# Nanobody side chains at the surface of a BrnT family toxin

The nanobody covered a patch of its target, a BrnT family toxin, where helices rich in acidic residues met a short loop and neighbouring strands. This surface mixed charges, hydrophobic side chains and exposed backbone. All structures and binding effects described here were computed predictions, and none was measured.

Target sequence: MEFEWDPAKDALNIEKHGIAFEDAEDVFADPERLAEDSTKPEFGEERRRAIGRLGPNVVTVVFTDRNGRRRIISARRADKHERARYDERSETPT

Starting nanobody: QVQLQESGGGLVQAGGSLRLSCTVSGRLGRSSAIGWFRQAAGKGREFVAAMGWSVDKAYHTDSVKGRFTISKDSAKNTMYLQMNSLKPEDTAVYYCAHQRFGFDITAEGSYENWGQGTQVTVSS

Predicted structure:
């Protein structure tokens, strides 16, 4: 899988959320990650959300897949509800 | 494995200046942040200043704003704390610390690796 992003959004994401998109790639290596459709009609493109581990933290990454490439749009620490959903899935691996 | 070494502490008269250095060994990622904390005798450790490794935004606690400046030299893997207009209440052991991700840049508990500290003593 090849990743891409807007360099200006990457820099802003580090400043706002403390995560470089390069580091956010590791969420997709988490075998217990949650994946969700995040598409809305106003976006005009399919968007997805991955909730997974980045070191000791749970992180939410918004992305889209196009032409064999994964475009990272944003990454931030998971909120309370997202973290709860991740923790519940990790406890029941079946 | 990130290791930190502080230097530049010492004895200085009120109104004087010191520059602290934090030299980092090991690999720093683009999400990393370096912070300075201080601990006066008999008190808890408090946040002083921090900066992300790959961005220029600096954070300073209110009591040092305008007097202390955090900066970095990426080629030397070193973070600096320039301390001007020093006051006796700045007397403390100063620690530099590192966190992998800049989630809570002012929070002591978010920092994973710590130096041994360097003493700053400001006489009246």
């Amino acid at each position: 899988m090849e990743f891409e992003w807007d360099p200006a959004k990457d820099a802003l994401n580090i400043e706002k959320h403390g995560i470089a998109f390069e580091d956010a790639e590791d969420v997709f290596a988490d075998p217990e990650r949650l994946a969700e459709d995040s598409t809305k009609p106003e976006f005009g493109e399919e968007r997805r959300r991955a909730i997974g581990r980045l070191g000791p933290n749970v992180v939410t990454v918004v992305f889209t897949d196009r032409n064999g490439r994964r475009r990272i749009i944003s990454a931030r620490r998971a909120d309370k509800h997202e973290r709860a959903r991740y923790d519940e899935r990790s406890e029941t691996p079946t | 494995q990130v290791q930190l070494q502080e230097s530049g502490g010492g004895l200085v008269q009120a109104g004087g200046s010191l520059r602290l250095s934090c030299t980092v060994s090991g690999r720093l990622g683009r999400s990393s942040a370096i912070g300075w904390f201080r601990q006066a005798a008999g008190k808890g450790r408090e946040f002083v200043a921090a900066m992300g490794w790959s961005v220029d935004k600096a954070y300073h606690t209110d009591s040092v704003k305008g007097r202390f400046t955090i900066s970095k030299d990426s080629a030397k893997n070193t973070m600096y704390l320039q301390m001007n207009s020093l006051k006796p209440e700045d007397t403390a052991v100063y620690y530099c610390a590192h966190q992998r991700f800049g989630f809570d840049i002012t929070a002591e508990g978010s920092y994973e690796n710590w130096g041994q500290g360097t003493q700053v003593t400001v006489s009246s």

Numbering ran sequentially along each chain, without an antibody scheme. Each variant carried swaps in the nanobody and was compared with the current lead, initially the starting design.

## CDR1 and CDR3 at the target's loop and strands

Combining R30->A in CDR1 with F103->V in CDR3 was predicted to weaken binding greatly. R30 had formed a salt bridge with target D10 and touched A20, while F103 had rested against target I19, N57 and R77. The variant had no reliable placement, perhaps because the shorter side chains could not reach these partners.

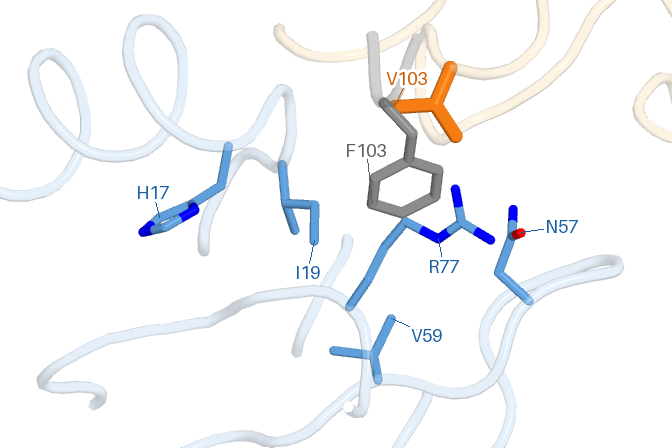
F103->V near target I19, N57 and R77, with the old side chain gray, the new one orange and target residues blue. The close-ups each come from a single predicted structure, whose polar contacts are dashed; the text follows the consensus of the predictions, so the two can differ.

The CDR3 swaps R100->D and F103->Y sharply weakened predicted binding. R100 had only grazed target G55, and the variant could not be positioned with confidence. Tyrosine's hydroxyl may have suited the phenylalanine site poorly, or the acidic target may have repelled the new aspartate.

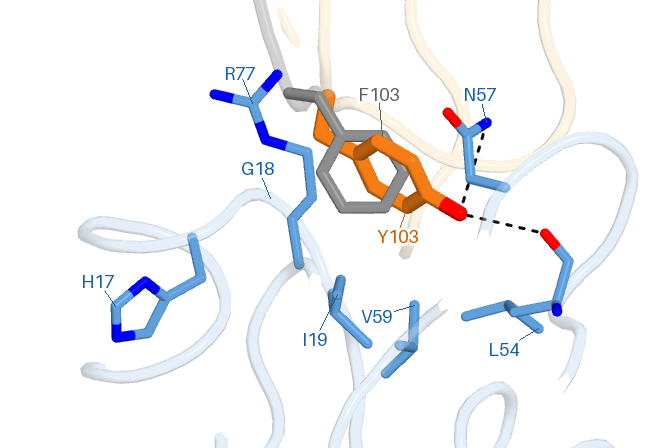
F103->Y beside target I19, L54, N57 and R77.

With S31->A in CDR1 and F101->L in CDR3, binding was predicted to weaken severely. S31 had hydrogen bonded to target D23 and the A20 backbone, and F101 had leaned on target D23 and L54. No dependable complex emerged, and losing either the hydroxyl or the ring could have been responsible.

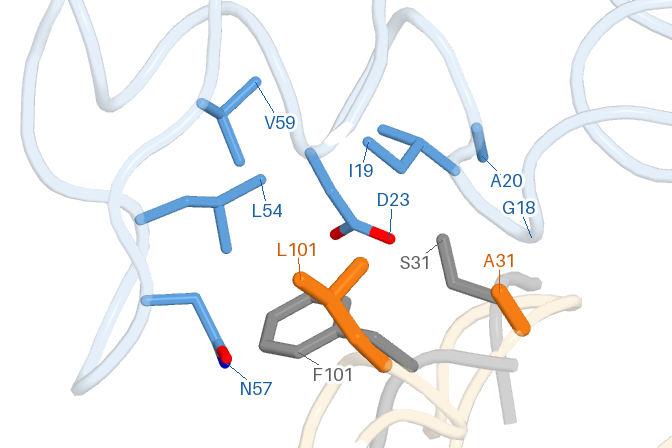
S31->A and F101->L with target A20, D23 and L54.

R30->S, paired with Y59->H in CDR2, was predicted to weaken binding. Serine hydrogen bonded to target E22 in place of arginine's bridge to D10, while histidine lost tyrosine's faint contact with target E15. A neutral hydrogen bond may have been a poor substitute for a charge pair, though neither swap was isolated.

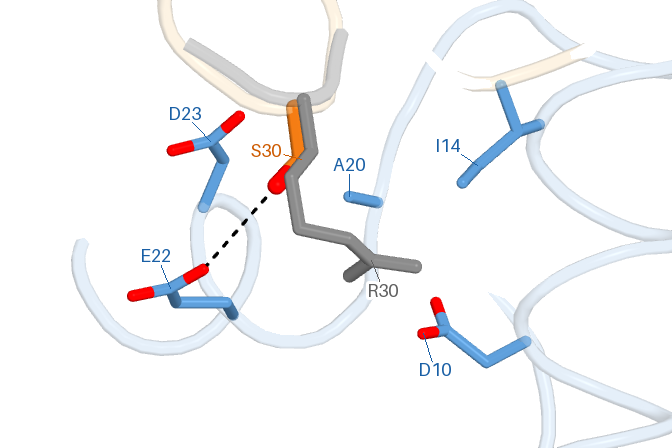
R30->S among target D10, A20 and E22.

A large weakening of binding was predicted for the adjacent CDR3 swaps F103->L and D104->I. Both original residues had engaged target R77, one through its ring and the other through a salt bridge. The aliphatic replacements offered neither feature, which may explain why the variant's position became uncertain.

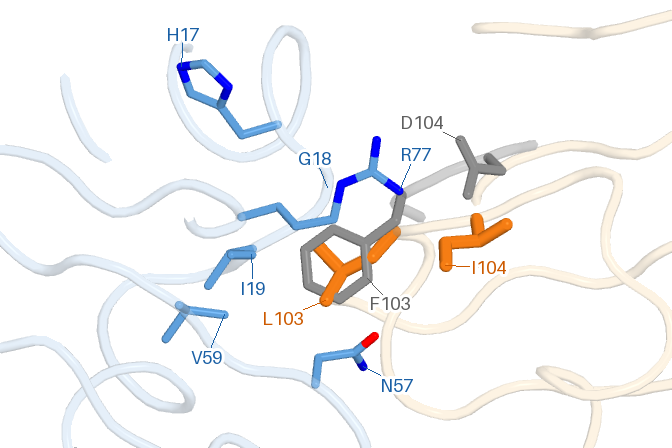
F103->L and D104->I near target I19, N57 and R77.

R100->S together with F103->Q was expected to weaken binding greatly. No trustworthy arrangement remained from which to read contacts. Since R100 had hardly reached the target, placing a polar glutamine beside hydrophobic target I19 seemed the likelier cause.

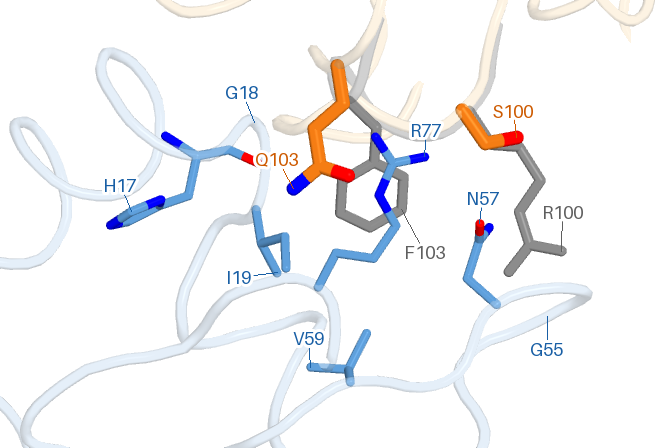
F103->Q and R100->S, laid onto the earlier design's pose, near target I19, G55 and R77.

The variant carrying F101->M and G102->S was predicted to weaken binding. Methionine kept the contacts with target D23 and L54, but serine merely brushed target G18, with which glycine had shared a backbone hydrogen bond. New contacts from binder R30 to target I14 and from binder R100 to target D26, the latter a salt bridge, apparently did not compensate.

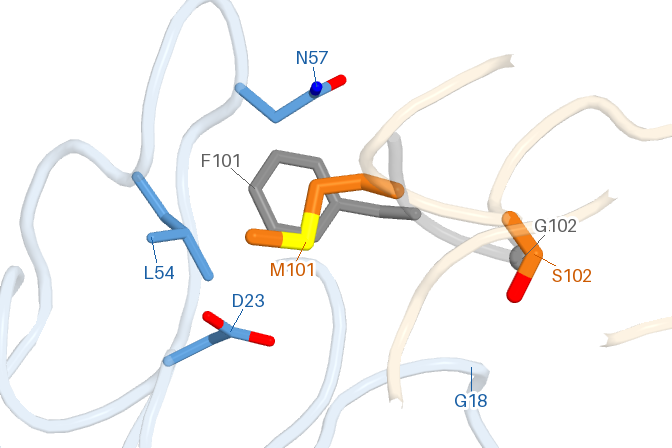
F101->M and G102->S beside target G18, D23 and L54.

## CDR2 and CDR1 along the helices

G52->Y in CDR2 and I105->L in CDR3 were predicted to strengthen binding, and this variant became the current lead. Glycine had made no lasting contact, whereas tyrosine lay against target I14, E15 and G18. Binder V55 also reached target A11, although binder R30 left A20 and binder D104 lost its bridge to R77. Position 105 had no stable partner before or after, so the broad ring covering more target surface was the likelier, though unproven, source of the gain.

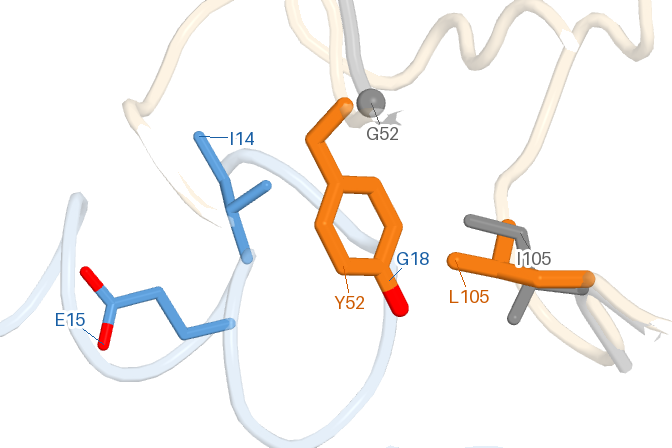
G52->Y and I105->L with target I14, E15 and G18.

Adding G29->Q in CDR1 and S54->A in CDR2 strengthened predicted binding, and both were carried forward. Glutamine reached target D23, which glycine had not, and hydrogen bonded to it, while binder F101 lost its contact there. Binder position 54 still only skimmed target I14. An amide donating to a carboxylate offered a plausible explanation, though alanine's share remained unknown.

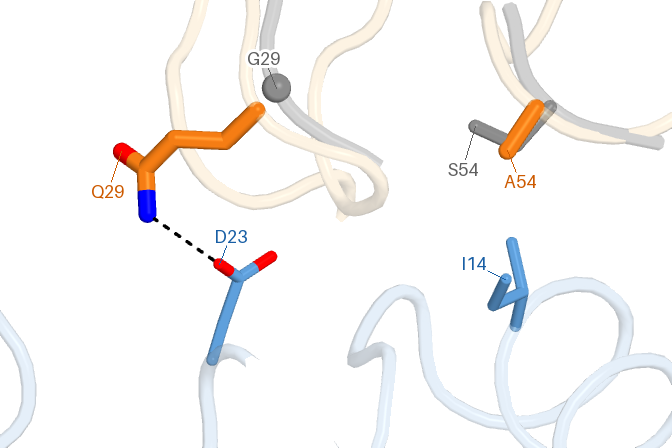
G29->Q and S54->A near target I14 and D23.

## The CDR3 rings and the CDR1 charge

Against this lead, R100->F with F103->L was predicted to weaken binding substantially. Position 100 lost its glancing contact with target G55 and P56. Leucine still met target I19, N57 and R77, but the contact with V59 and a backbone hydrogen bond to R77 disappeared. A branched side chain may have filled this site less well than a flat ring.

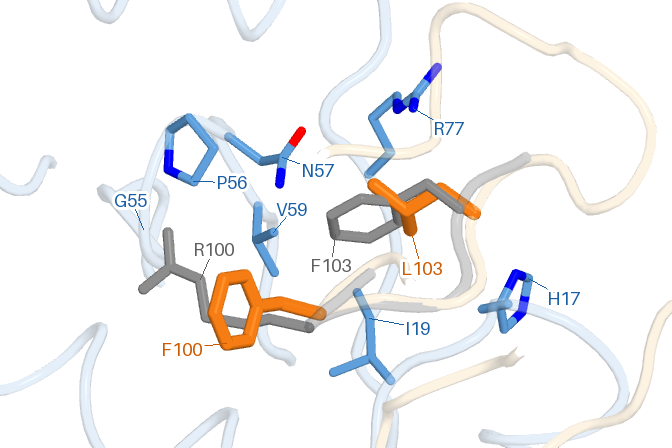
F103->L and R100->F among target I19, G55, P56, V59 and R77.

Predicted binding fell steeply with R30->W and F101->L. The lead had used R30 to pair with target D10 and F101 to cover target L54, and the variant found no convincing position. Lost charge, tryptophan's bulk or the missing ring at 101 could each have contributed.

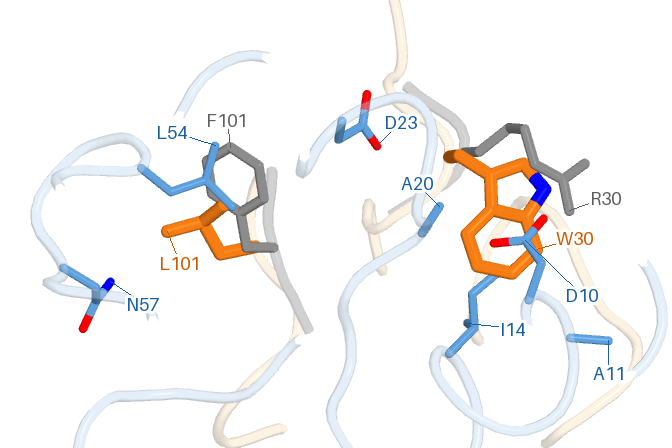
R30->W and F101->L, laid onto the earlier design's pose, near target D10 and L54.

R30->F and F103->W were predicted to weaken binding greatly. The nanobody sat differently, with residue 30 moving from target D10 to D23 and L54, and residue 103 leaving its site for target A29, D30 and P31. Tryptophan may have been too large for the original site, although losing the salt bridge could also have permitted the shift.

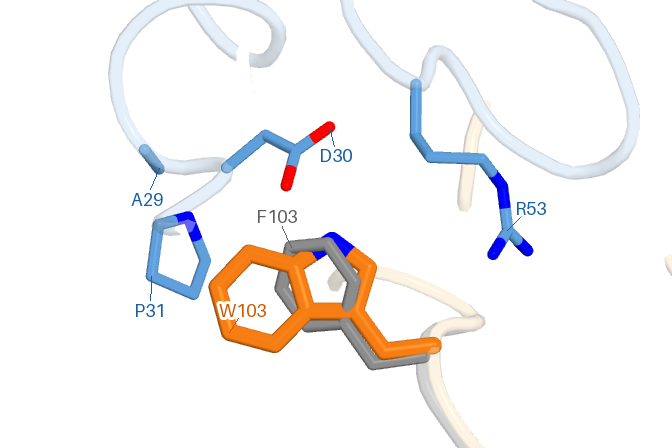
F103->W near target A29, D30 and P31, with the old binder laid onto the new pose.

## The helical face and the adjoining loop

In CDR2, V55->T and K57->N were predicted to weaken binding. Valine had touched target A11, I14 and E15, whereas the similarly sized but polar threonine kept only I14. Asparagine hydrogen bonded to target E15 but lacked lysine's complementary charge. Elsewhere, binder Y52 lost target G18 and binder R30 gained E22. This helix seemed to prefer a hydrophobic side chain, a positive charge, or both.

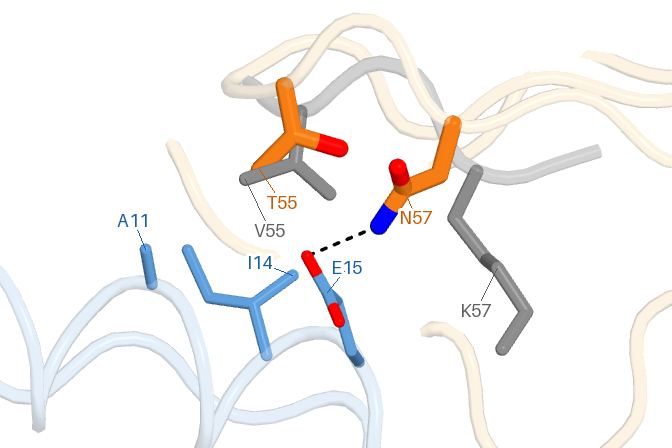
V55->T and K57->N against target A11, I14 and E15.

Much weaker binding was predicted when R30->L accompanied F103->Y. The complex could not be modelled reliably. Leucine had no charge to offer target D10, and tyrosine again brought a hydroxyl to the site around target I19, so either swap might have been costly.

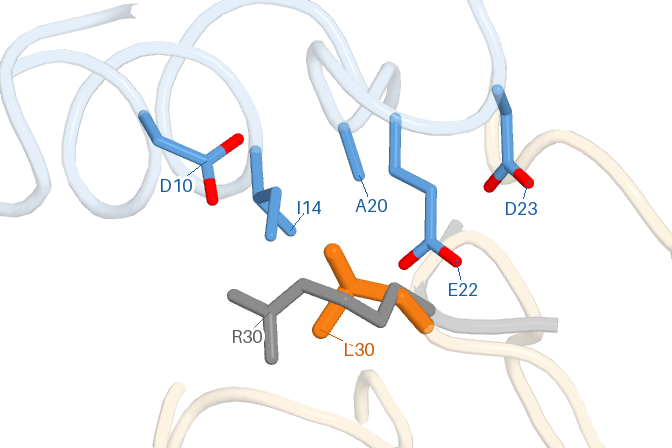
R30->L, laid onto the earlier design's pose, near target D10 and E22.

The CDR3 pair F101->M and E112->L weakened predicted binding by a wide margin. Methionine retained target L54 and added D23, while position 112 had no persistent contact in either form. The contacts did not explain this result.

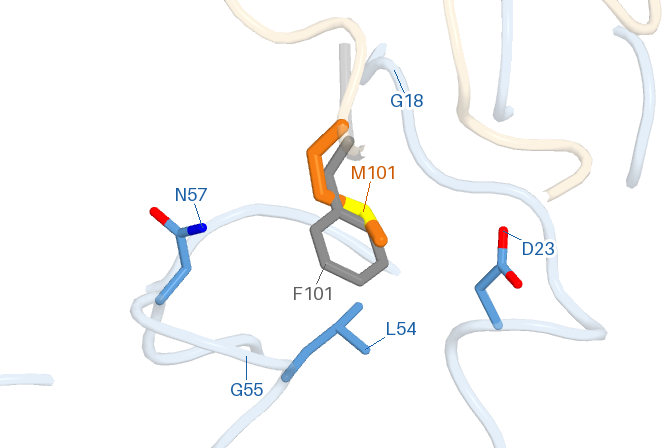
F101->M beside target D23 and L54.

Y52->R with G102->S was predicted to weaken binding. Arginine stayed against target I14 and E15 but not G18, and binder V55 lost target A11. Serine preserved the backbone hydrogen bond to target G18 this time, so it did not always break that bond. A flexible arginine may have covered the helix less well than a ring, or serine may have strained CDR3.

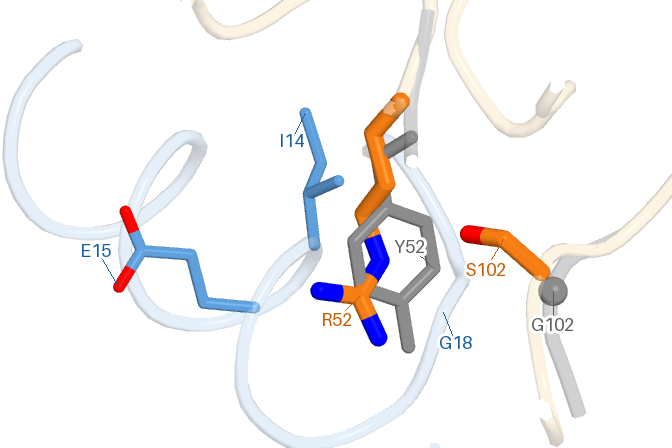
Y52->R and G102->S with target I14, E15 and G18.

L28->I in CDR1 with V55->I in CDR2 was predicted to strengthen binding, and both entered the current lead. Residue 28 remained without a steady partner, and I55 touched target A11, I14 and E15 as valine had. Nearby, binder K57 gained a salt bridge to E15 and binder Y52 a hydrogen bond to its backbone, while leaving G18. Binder R30 picked up target E22, and Q29 lost its hydrogen bond to target D23. Isoleucine's extra carbon may have adjusted how CDR2 sat on the helix.

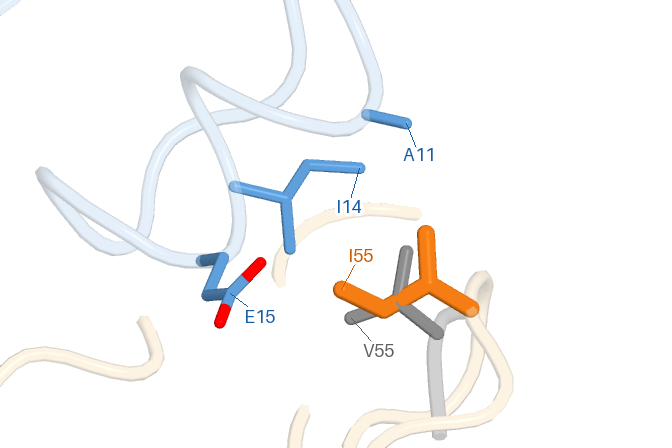
V55->I against target A11, I14 and E15.

For S31->H and Y52->F, the prediction was greatly weakened binding. S31 had nestled against target I19 and hydrogen bonded to A20 and D23, while Y52 had bonded to the target E15 backbone. The variant had no credible placement, possibly because histidine crowded serine's niche or because both hydroxyls were gone.

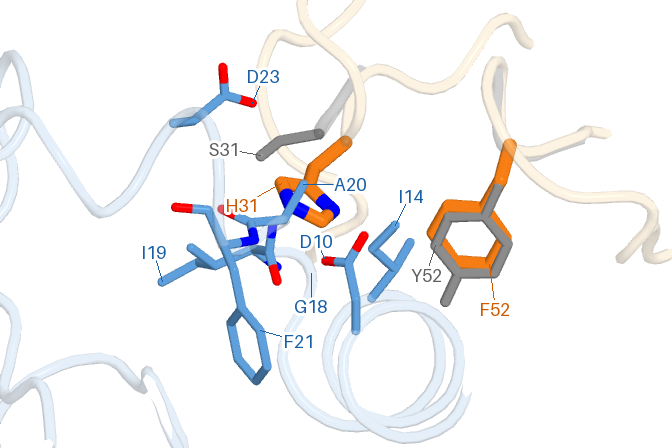
S31->H and Y52->F, laid onto the earlier design's pose, near target I14, I19, A20 and D23.

R30->K and F103->R were predicted to weaken binding severely. Lysine formed a salt bridge with target E22 instead of D10. Arginine at 103 lost target I19 and N57 and lay close to target R77, where like charges probably repelled. Binder F101 gained contacts with target G55, P56 and R77, but binder Y52 lost its hold on E15.

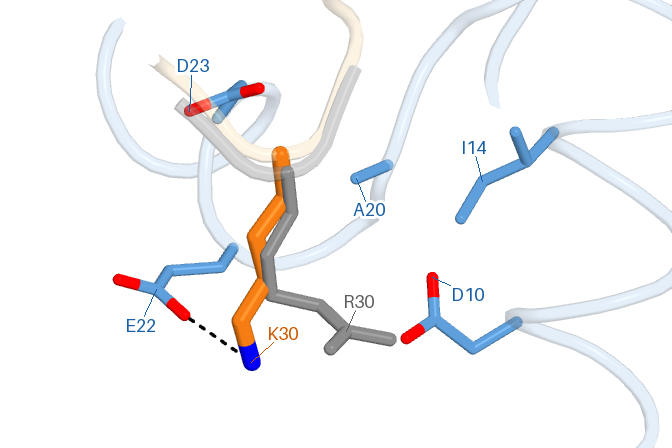
R30->K among target D10, E22 and D23.

## The interface as a whole

The best design carried L28->I, G29->Q, G52->Y, S54->A, V55->I and I105->L. Its interface was modelled with confidence, and it was predicted to bind far more strongly than the start.

Final sequence: QVQLQESGGGLVQAGGSLRLSCTVSGRIQRSSAIGWFRQAAGKGREFVAAMYWAIDKAYHTDSVKGRFTISKDSAKNTMYLQMNSLKPEDTAVYYCAHQRFGFDLTAEGSYENWGQGTQVTVSS

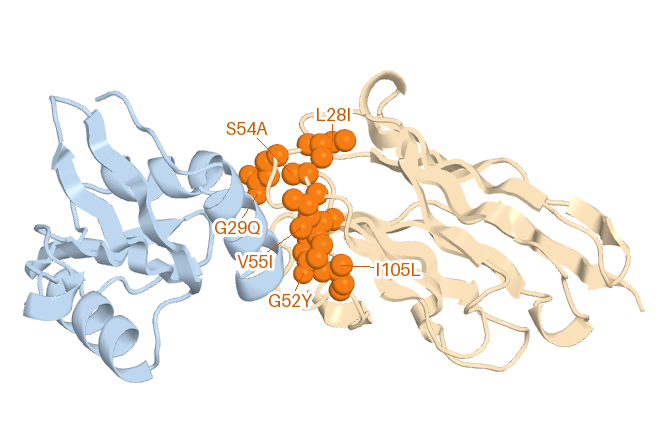
The final complex, with the target pale blue, the binder pale orange and side chains that differ from the start as orange spheres.

In CDR1, the predictions favored polar partners for the target's acids: arginine at 30 for D10, a small serine at 31 for D23 and the A20 backbone, and glutamine at 29 beside D23. In CDR2, they favored covering the target helix around I14 and E15 with tyrosine at 52, hydrophobic isoleucine at 55 and positive lysine at 57. In CDR3, they favored phenylalanine at 101 against target L54, glycine at 102 along the target G18 backbone, and phenylalanine at 103 against target I19, N57 and R77.

Because swaps came in pairs, these individual preferences remained inferences. Still, every variant that replaced binder R30, S31, F101, G102 or F103 was predicted to bind more weakly. The predictions argued against disturbing those residues, placing positive charge beside target R77, or putting neutral polar side chains at binder positions 55 and 57. They favored preserving that core while extending contact along the neighbouring helices.